The target is a PemK-like, MazF-like toxin of a type II toxin-antitoxin system from Pseudonocardiales.

Target sequence: MRRGEVWHYEPVIARAGQSTTRLIVSADSINRNEALPVVYVMHVVDSDPASLLAVRIGEQGWALATEIDRPVRKRLTEKLGEATTAEMEQVDAALRAVFDV

Starting nanobody sequence: QVQLAESGGGLVQPGGSLRLSCSASGGTRRILAMGWYRQAPGKQRELVASIFYGVRDITNYADSVKGRFTISRDNVEKRVYLEMNNLKPEDTAVYYCNAWVARRDYWGQGTQVTVSS

Computed backbone of the complex, before any changes:
Amino acid sequence: MRRGEVWHYEPVIARAGQSTTRLIVSADSINRNEALPVVYVMHVVDSDPASLLAVRIGEQGWALATEIDRPVRKRLTEKLGEATTAEMEQVDAALRAVFDV
Amino acid sequence: QVQLAESGGGLVQPGGSLRLSCSASGGTRRILAMGWYRQAPGKQRELVASIFYGVRDITNYADSVKGRFTISRDNVEKRVYLEMNNLKPEDTAVYYCNAWVARRDYWGQGTQVTVSS
């Protein structure tokens, strides 16, 4: 797993209308550390939320900087693709705005 | 409390140009991002352009306006502009300024843009 990869998330309990697509946003030093059972992600939704804090990721949907989560690694079951460098620049800007850094 | 004021809307012929301005006042916290949204009657609001402030500003545009619209800001970070060129009837909408300040956003009241012959 690398920062900028888009993965399928397999939920413990499926909920109607909840996205199962995730963008990895944790640093690769966290992603490589197998002693840490989780990574950090943004939820990716399939409808345009019309928000400054949402970033279009190719055909995968919109990554929401306001929806950050730390799933267990094994729940990320299938790599679906990768964000471009330009898309990740926008993700970085949105995360800085959310965290005021 | 940040207060946003839009100006520069109006009636213009197809192919014309307008410059929207949005000024921010009232707050002491830095603005982290600003954007322009639009909503035509009977349609959903859409993000038209955004700018994230930093050492290098990061801008984004809706596909429908790329190459025609330009978002920019002044150097004091309290005003944002939308230069709209080659306007089309489908650009007719109320345009709203939005600013993200710390952990919340603020909205202007909107300015009408009408593109009609």

All structures and effects below are computed predictions, and none has been checked at the bench.

Round 1 makes three mutations in the nanobody's CDR2 (numbered sequentially along the chain): Phe52 to Trp, Arg56 to Met and Thr59 to Ile. The predicted effect is negative. Neither the starting design nor the variant settles into a reliable position on the target, so there are no contacts to compare. This way of making the loop more hydrophobic does not help, and the starting design remains the parent sequence.

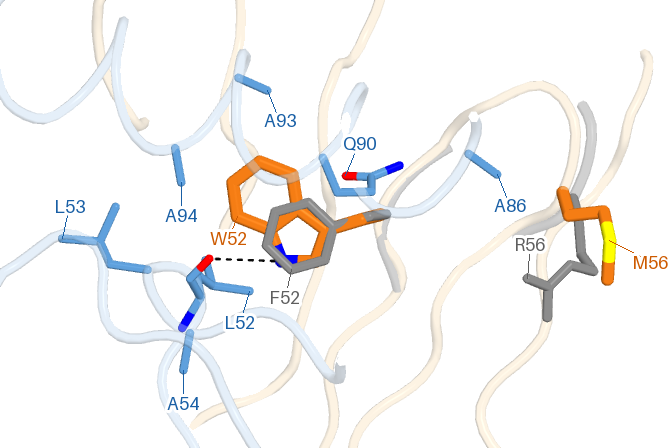
Phe52 to Trp and Arg56 to Met near target Leu52, Leu53 and Gln90, with the old binder laid onto the new pose; old side chains are gray, new ones orange and target residues blue. The close-ups each come from a single predicted structure, whose polar contacts are dashed; the discussion ignores those that don't recur across predictions.

Round 2 tries Arg56 to Asn alone, and its predicted effect is also negative. A long, positively charged CDR2 side chain becomes a short neutral amide, but the binding mode is still uncertain and offers no structural explanation.

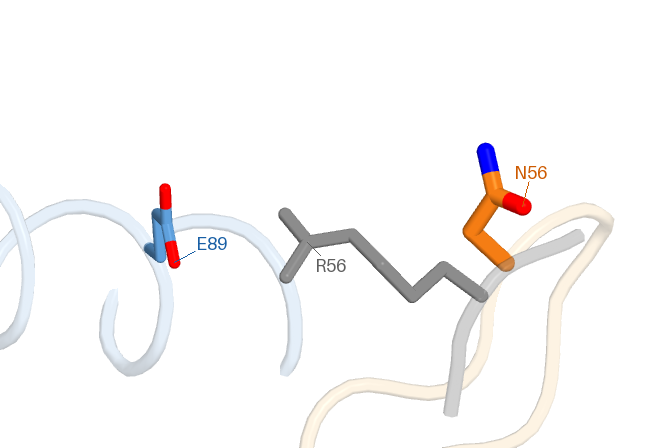
Arg56 to Asn, shown with target Glu89.

In round 3, Phe52 to His has a negative predicted effect. Histidine keeps a ring at this CDR2 position while making it smaller and more polar. That may indicate a preference for a hydrophobic ring, though neither version docks convincingly enough to show why.

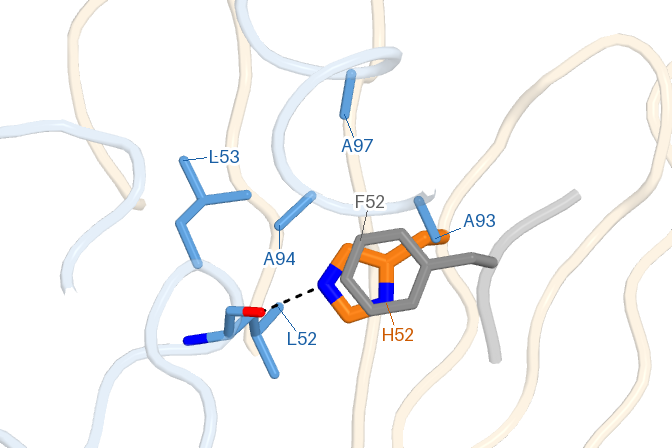
Phe52 to His, with target Leu52, Leu53, Ala93, Ala94 and Ala97.

Round 4 changes Ser50 to Arg in CDR2, and the predicted effect is positive. With serine there was no dependable pose, and now there is one. Arg50 hydrogen bonds to the backbone of target Leu52 and Ala54, lies against that same leucine, and also hydrogen bonds to target Gln90 in a helix.

Arginine suits such a site because its long stem can cover hydrophobic surface while its guanidinium tip donates hydrogen bonds in several directions. It probably anchors the nanobody by holding the target's loop and helix at once. This variant becomes the parent sequence.

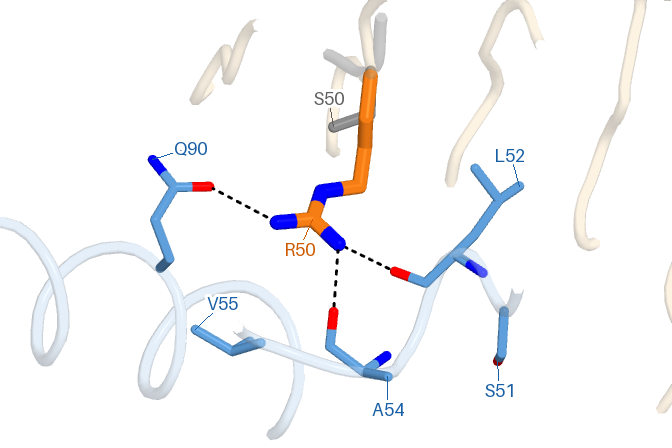
Ser50 to Arg, with target Ser51, Leu52, Ala54, Val55 and Gln90.

Round 5 combines Leu32 to Glu in CDR1, Phe52 to Met in CDR2 and Asn98 to Tyr in CDR3, for a strongly negative predicted effect. In the parent sequence, Leu32 rests on target Ala97, Phe52 covers target Leu52, Ala93 and Ala94, and Asn98 also meets target Leu52. The variant can no longer be placed reliably. The added charge, the missing ring or the extra bulk could each be responsible, and this round cannot separate them.

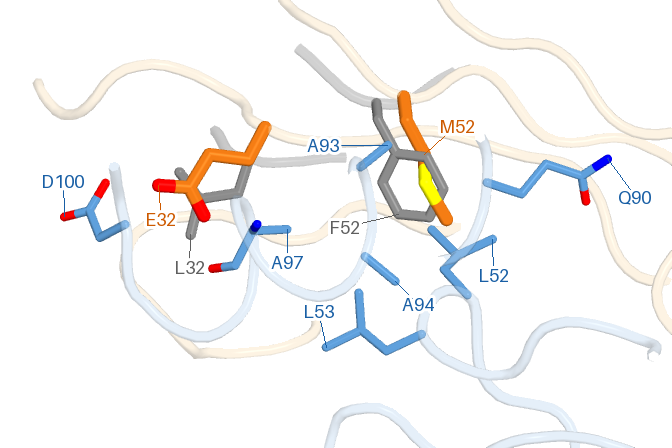
Phe52 to Met and Leu32 to Glu, with target residues including Leu52, Ala93, Ala97 and Asp100.

Round 6 takes Ala33 to Leu in CDR1. The predicted effect is negative. The alanine's methyl group sits against target Leu52, and with the larger side chain the pose becomes uncertain. Leucine is a good chemical match for that neighbor, so lack of room is the likelier problem.

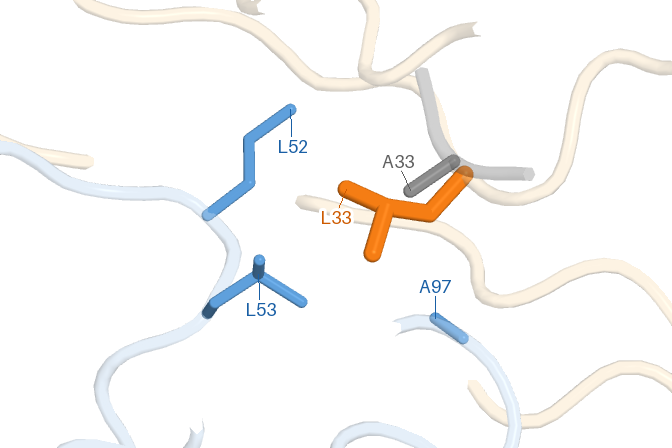
Ala33 to Leu, with target Leu52, Leu53 and Ala97.

Ala33 to Asp follows in round 7, with a strongly negative predicted effect. A carboxylate replaces the methyl that touched target Leu52, and the defined binding mode is lost. Burying a charge against a hydrocarbon is costly, so the two substitutions together suggest that position 33 needs to be both small and nonpolar.

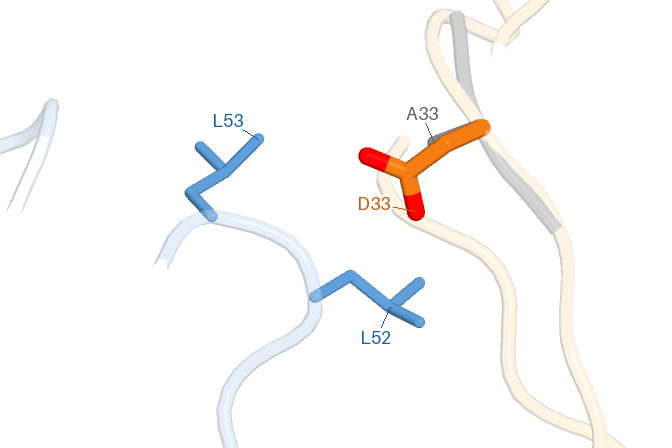
Ala33 to Asp, with the variant laid onto the earlier pose beside target Leu52 and Leu53.

For Arg50 to Met in round 8, the predicted effect is strongly negative. Methionine could imitate the arginine stem lying on target Leu52, but it cannot donate hydrogen bonds to the target's backbone or Gln90. No reliable pose remains, which suggests that the polar tip is central to what Arg50 does.

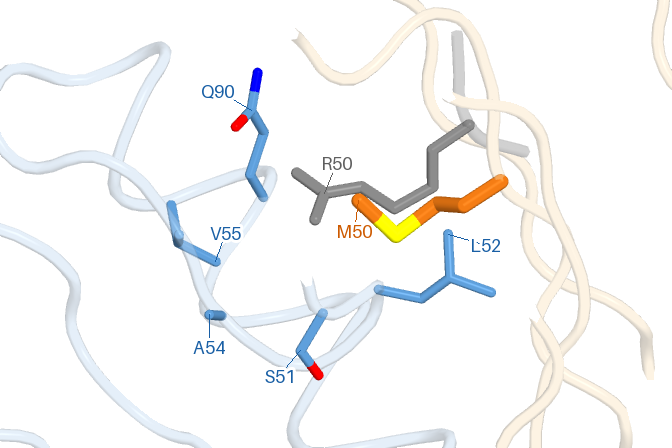
Arg50 to Met, with target Ser51, Leu52, Ala54, Val55 and Gln90.

Round 9 changes Gly35 to Thr at the end of CDR1, and the predicted effect is negative by a wide margin. The glycine only grazes target Leu52, yet with threonine the nanobody has no clear placement. A residue with little contact can still matter by leaving space, and a branched side chain may crowd the target leucine or neighboring binder residues.

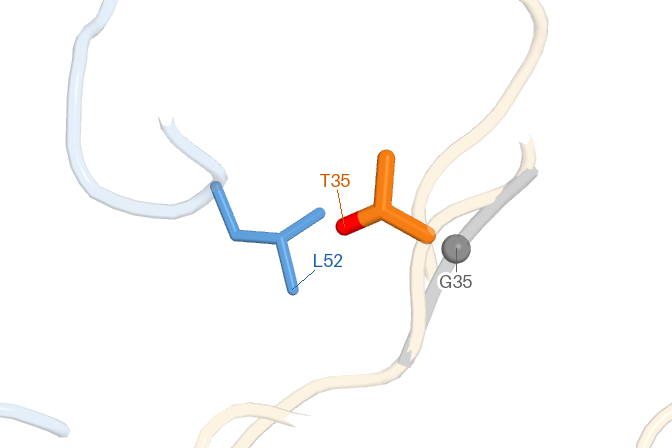
Gly35 to Thr, with the variant laid onto the earlier pose beside target Leu52.

Round 10 tries Gly35 to Leu, again with a strongly negative predicted effect. The faint contact with target Leu52 gives way to an uncertain pose. Since both a polar and a hydrophobic replacement fare badly, size seems to be the issue at position 35.

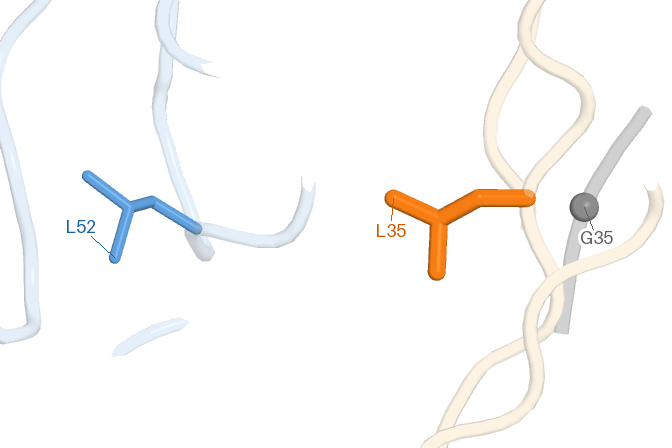
Gly35 to Leu, shown with target Leu52.

Round 11 brings together Gly35 to Ile, Phe52 to Trp and, in CDR3, Ala99 to Arg. Their predicted effect is strongly negative. In the parent sequence, Gly35 and Ala99 brush target Leu52, while Phe52 lies across that leucine and the helix alanines. All three residues grow, and the pose is no longer trustworthy. Overfilling would fit the other Gly35 results, although no single mutation can be blamed.

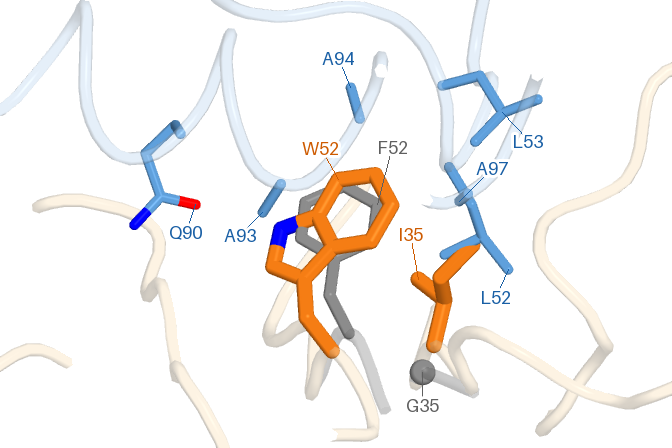
Phe52 to Trp and Gly35 to Ile, with the variant laid onto the earlier pose near target Leu52, Leu53, Ala93 and Ala94.

Pairing Leu32 to Phe with Arg50 to Tyr in round 12 gives a large negative predicted effect. The old residues supplied packing on target Ala97 and the hydrogen bonds to target Leu52, Ala54 and Gln90, whereas the variant has no settled binding mode. Tyrosine's rigid ring and hydroxyl are unlikely to reproduce arginine's network, though the phenylalanine may contribute to the loss too.

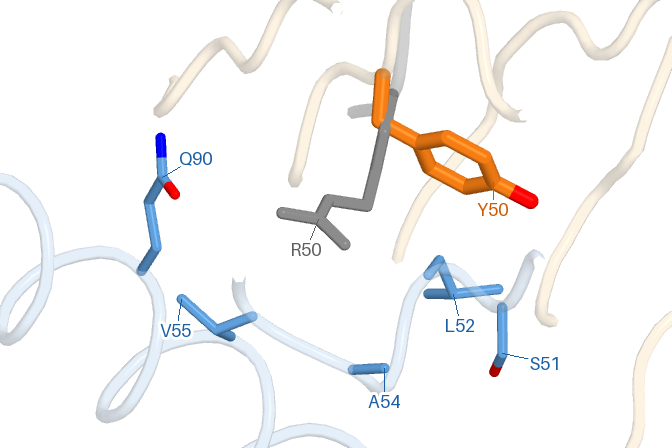
Arg50 to Tyr, with target Ser51, Leu52, Ala54, Val55 and Gln90.

Round 13 makes Ala33 to His, Phe52 to Leu and Ala99 to Asp, and the predicted effect is strongly negative. All three original residues border target Leu52, Ala99 only lightly, and the variant fails to dock convincingly. Larger polar groups beside the target leucine are a plausible cause, as is removing the ring from target Ala93 and Ala94.

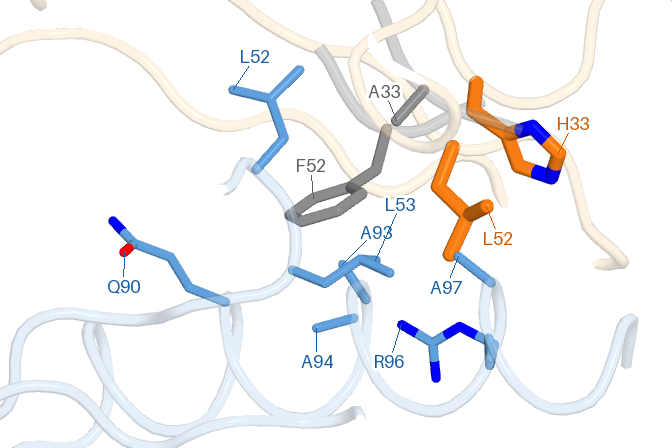
Phe52 to Leu and Ala33 to His, with target residues including Leu52, Leu53, Ala93 and Ala94.

Round 14 changes Leu32 to Arg, with a positive predicted effect. Leucine contacted only target Ala97. Arginine keeps that contact, extends along target Asp100 and Val101, hydrogen bonds to their backbone and forms a salt bridge with Asp100. Its stem apparently does the leucine's job while its charged tip reaches the target's acidic C-terminal end.

Elsewhere, binder Tyr37 gains packing on target Ser51 and binder Trp100 gains a hydrogen bond to the backbone of target Ala97, while binder Phe52 loses its contact with target Leu52. Arg32 joins Arg50 in the parent sequence.

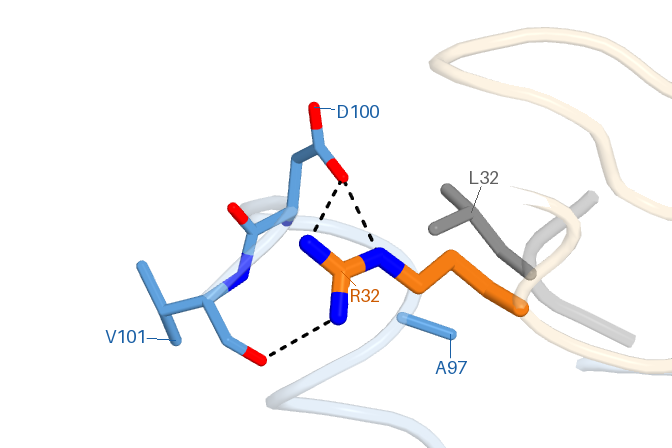
Leu32 to Arg, with target Ala97, Asp100 and Val101.

In round 15 the mutation is Phe52 to Arg, and the predicted effect is strongly negative. The phenyl ring in the current parent sequence sits on target Leu53, Ala93 and Ala94, and replacing it leaves no reliable pose. Those side chains offer nothing to compensate a buried charge, which probably explains why arginine is unsuitable here.

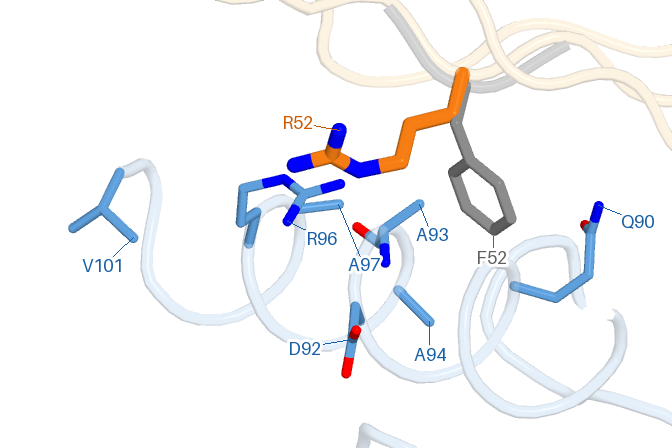
Phe52 to Arg, with the variant laid onto the earlier pose near target Gln90, Ala93, Ala94 and Ala97.

Round 16 changes Met34 to Ile in CDR1, Ile58 to Gln in CDR2 and Trp100 to Phe in CDR3. Together they have a strongly negative predicted effect. The pose survives, but the interface thins. Position 34 still only skims target Leu52, and Gln58 keeps the isoleucine's contact with target Ala93 but not with Gln90. Phe100 still lies on target Leu53 and Ala97, but has no ring NH to hydrogen bond to the Ala97 backbone.

Binder Ala33 gains packing on target Leu52, while binder Phe52 and Asn60 lose theirs on target Leu53 and Gln90, respectively. Several small losses may be adding up, and their shares are unknown.

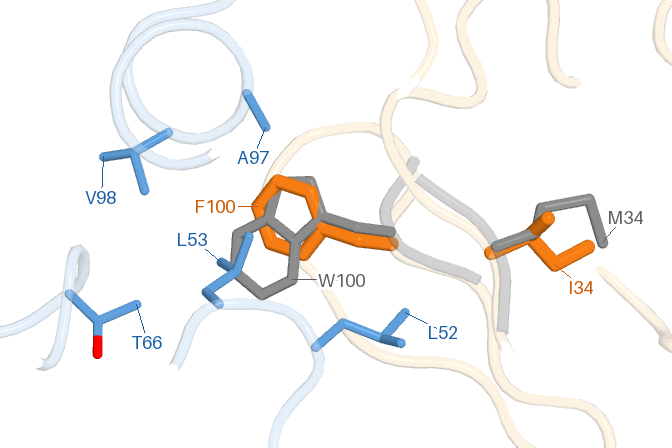
Trp100 to Phe and Met34 to Ile, with target Leu52, Leu53, Thr66, Ala97 and Val98.

Met34 to Val and Asn98 to Ile make up round 17, whose predicted effect is positive. The direct contacts look unchanged, with position 34 barely reaching target Leu52 and position 98 packed against it. Isoleucine is a more natural partner for leucine than a polar amide is, though the valine could also matter.

Nearby, binder Tyr37 gives up its packing on target Ser51 and Leu52 and its hydrogen bond to the Leu52 backbone, and bonds to target Asp48 instead. Binder Asp105 gains hydrogen bonds to target Ser51 and the Leu52 backbone. Both mutations enter the parent sequence.

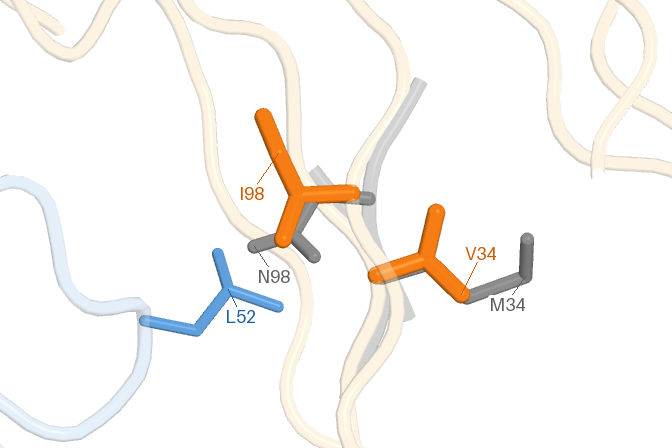
Asn98 to Ile and Met34 to Val, shown with target Leu52.

Round 18 tries Val55 to Glu in CDR2 with Trp100 to Tyr, and the predicted effect is roughly neutral. Position 55 has no lasting contact with the target in either form. Tyrosine keeps the tryptophan's packing on target Leu53 and Ala97 but loses Thr66, so a smaller aromatic seems able to cover the main patch. The parent sequence stays as it is.

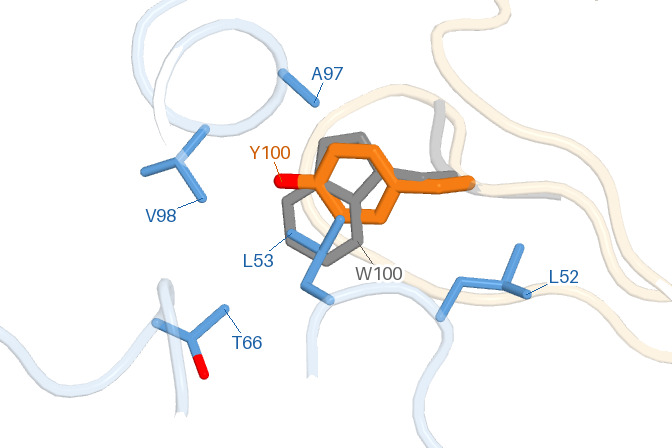
Trp100 to Tyr, with target Leu52, Leu53, Thr66, Ala97 and Val98.

Round 19 repeats Val55 to Glu and Trp100 to Tyr and adds Arg103 to Gly in CDR3. The predicted effect is positive. Tyr100 again covers target Leu53 and Ala97 without Thr66, and positions 55 and 103 make no steady target contact before or after. Binder Ala33 and Asp105 both gain packing on target Leu52.

Comparison with round 18 points to Gly103 as the difference, at least alongside the other two mutations. Its own contacts do not explain the gain, but glycine may let CDR3 settle more closely around the target loop. All three mutations are kept.

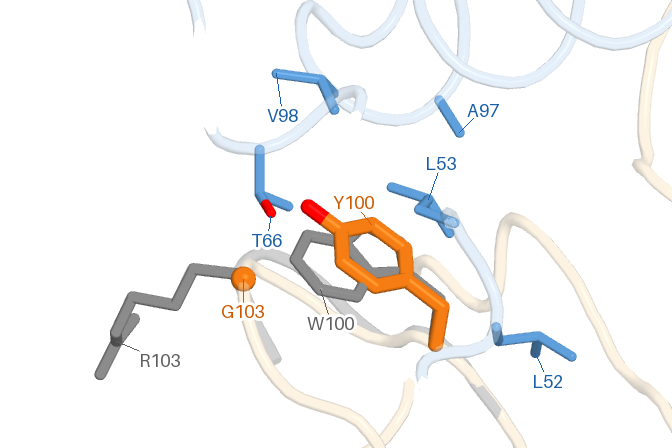
Trp100 to Tyr and Arg103 to Gly, with target Leu52, Leu53, Thr66, Ala97 and Val98.

The round 19 variant is the best design overall, with a confidently modelled interface and a strongly positive predicted effect relative to the start. It carries Leu32 to Arg, Met34 to Val, Ser50 to Arg, Val55 to Glu, Asn98 to Ile, Trp100 to Tyr and Arg103 to Gly.

Final sequence: QVQLAESGGGLVQPGGSLRLSCSASGGTRRIRAVGWYRQAPGKQRELVARIFYGERDITNYADSVKGRFTISRDNVEKRVYLEMNNLKPEDTAVYYCIAYVAGRDYWGQGTQVTVSS

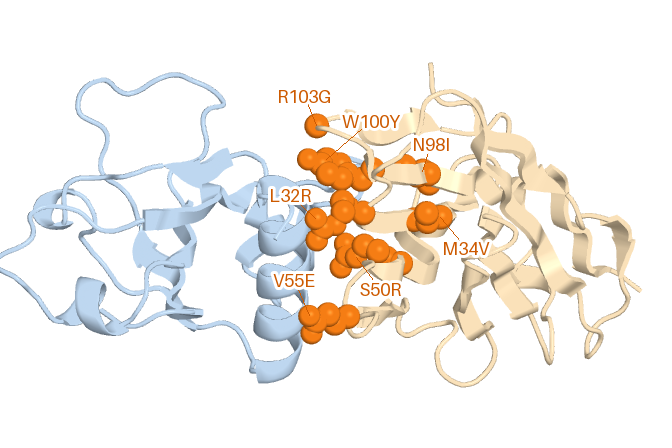
The whole final complex, with the target pale blue, the binder pale orange and side chains that differ from the start as orange spheres.

Against this target, the predictions favor a binder that fits closely around target Leu52 and adds well-placed arginine anchors. Binder Arg50 links the backbone of target Leu52 and Ala54 to target Gln90. Binder Arg32 reaches the target's C-terminal backbone and, along with binder Arg30, forms a salt bridge with target Asp100. Around the target leucine, the favored binder residues are a small Ala33, a Gly35 that leaves room, and Ile98, which was only tried together with Val34.

The hydrophobic surface of target Leu53, Ala93, Ala94 and Ala97 is best matched by aromatic rings, with Phe at binder position 52 and Tyr or Trp at 100. At the edges, binder Ile58, Thr59 and Asn60 meet the helix around target Gln90, while binder Tyr37, Asp105 and Trp107 hold the target loop from Asp48 to Leu52. Glycine at binder position 103 appears to help indirectly. The predictions argue against replacing the binder's Arg50, adding bulk or charge at positions 33 and 35, or putting a polar or charged side chain in place of Phe52.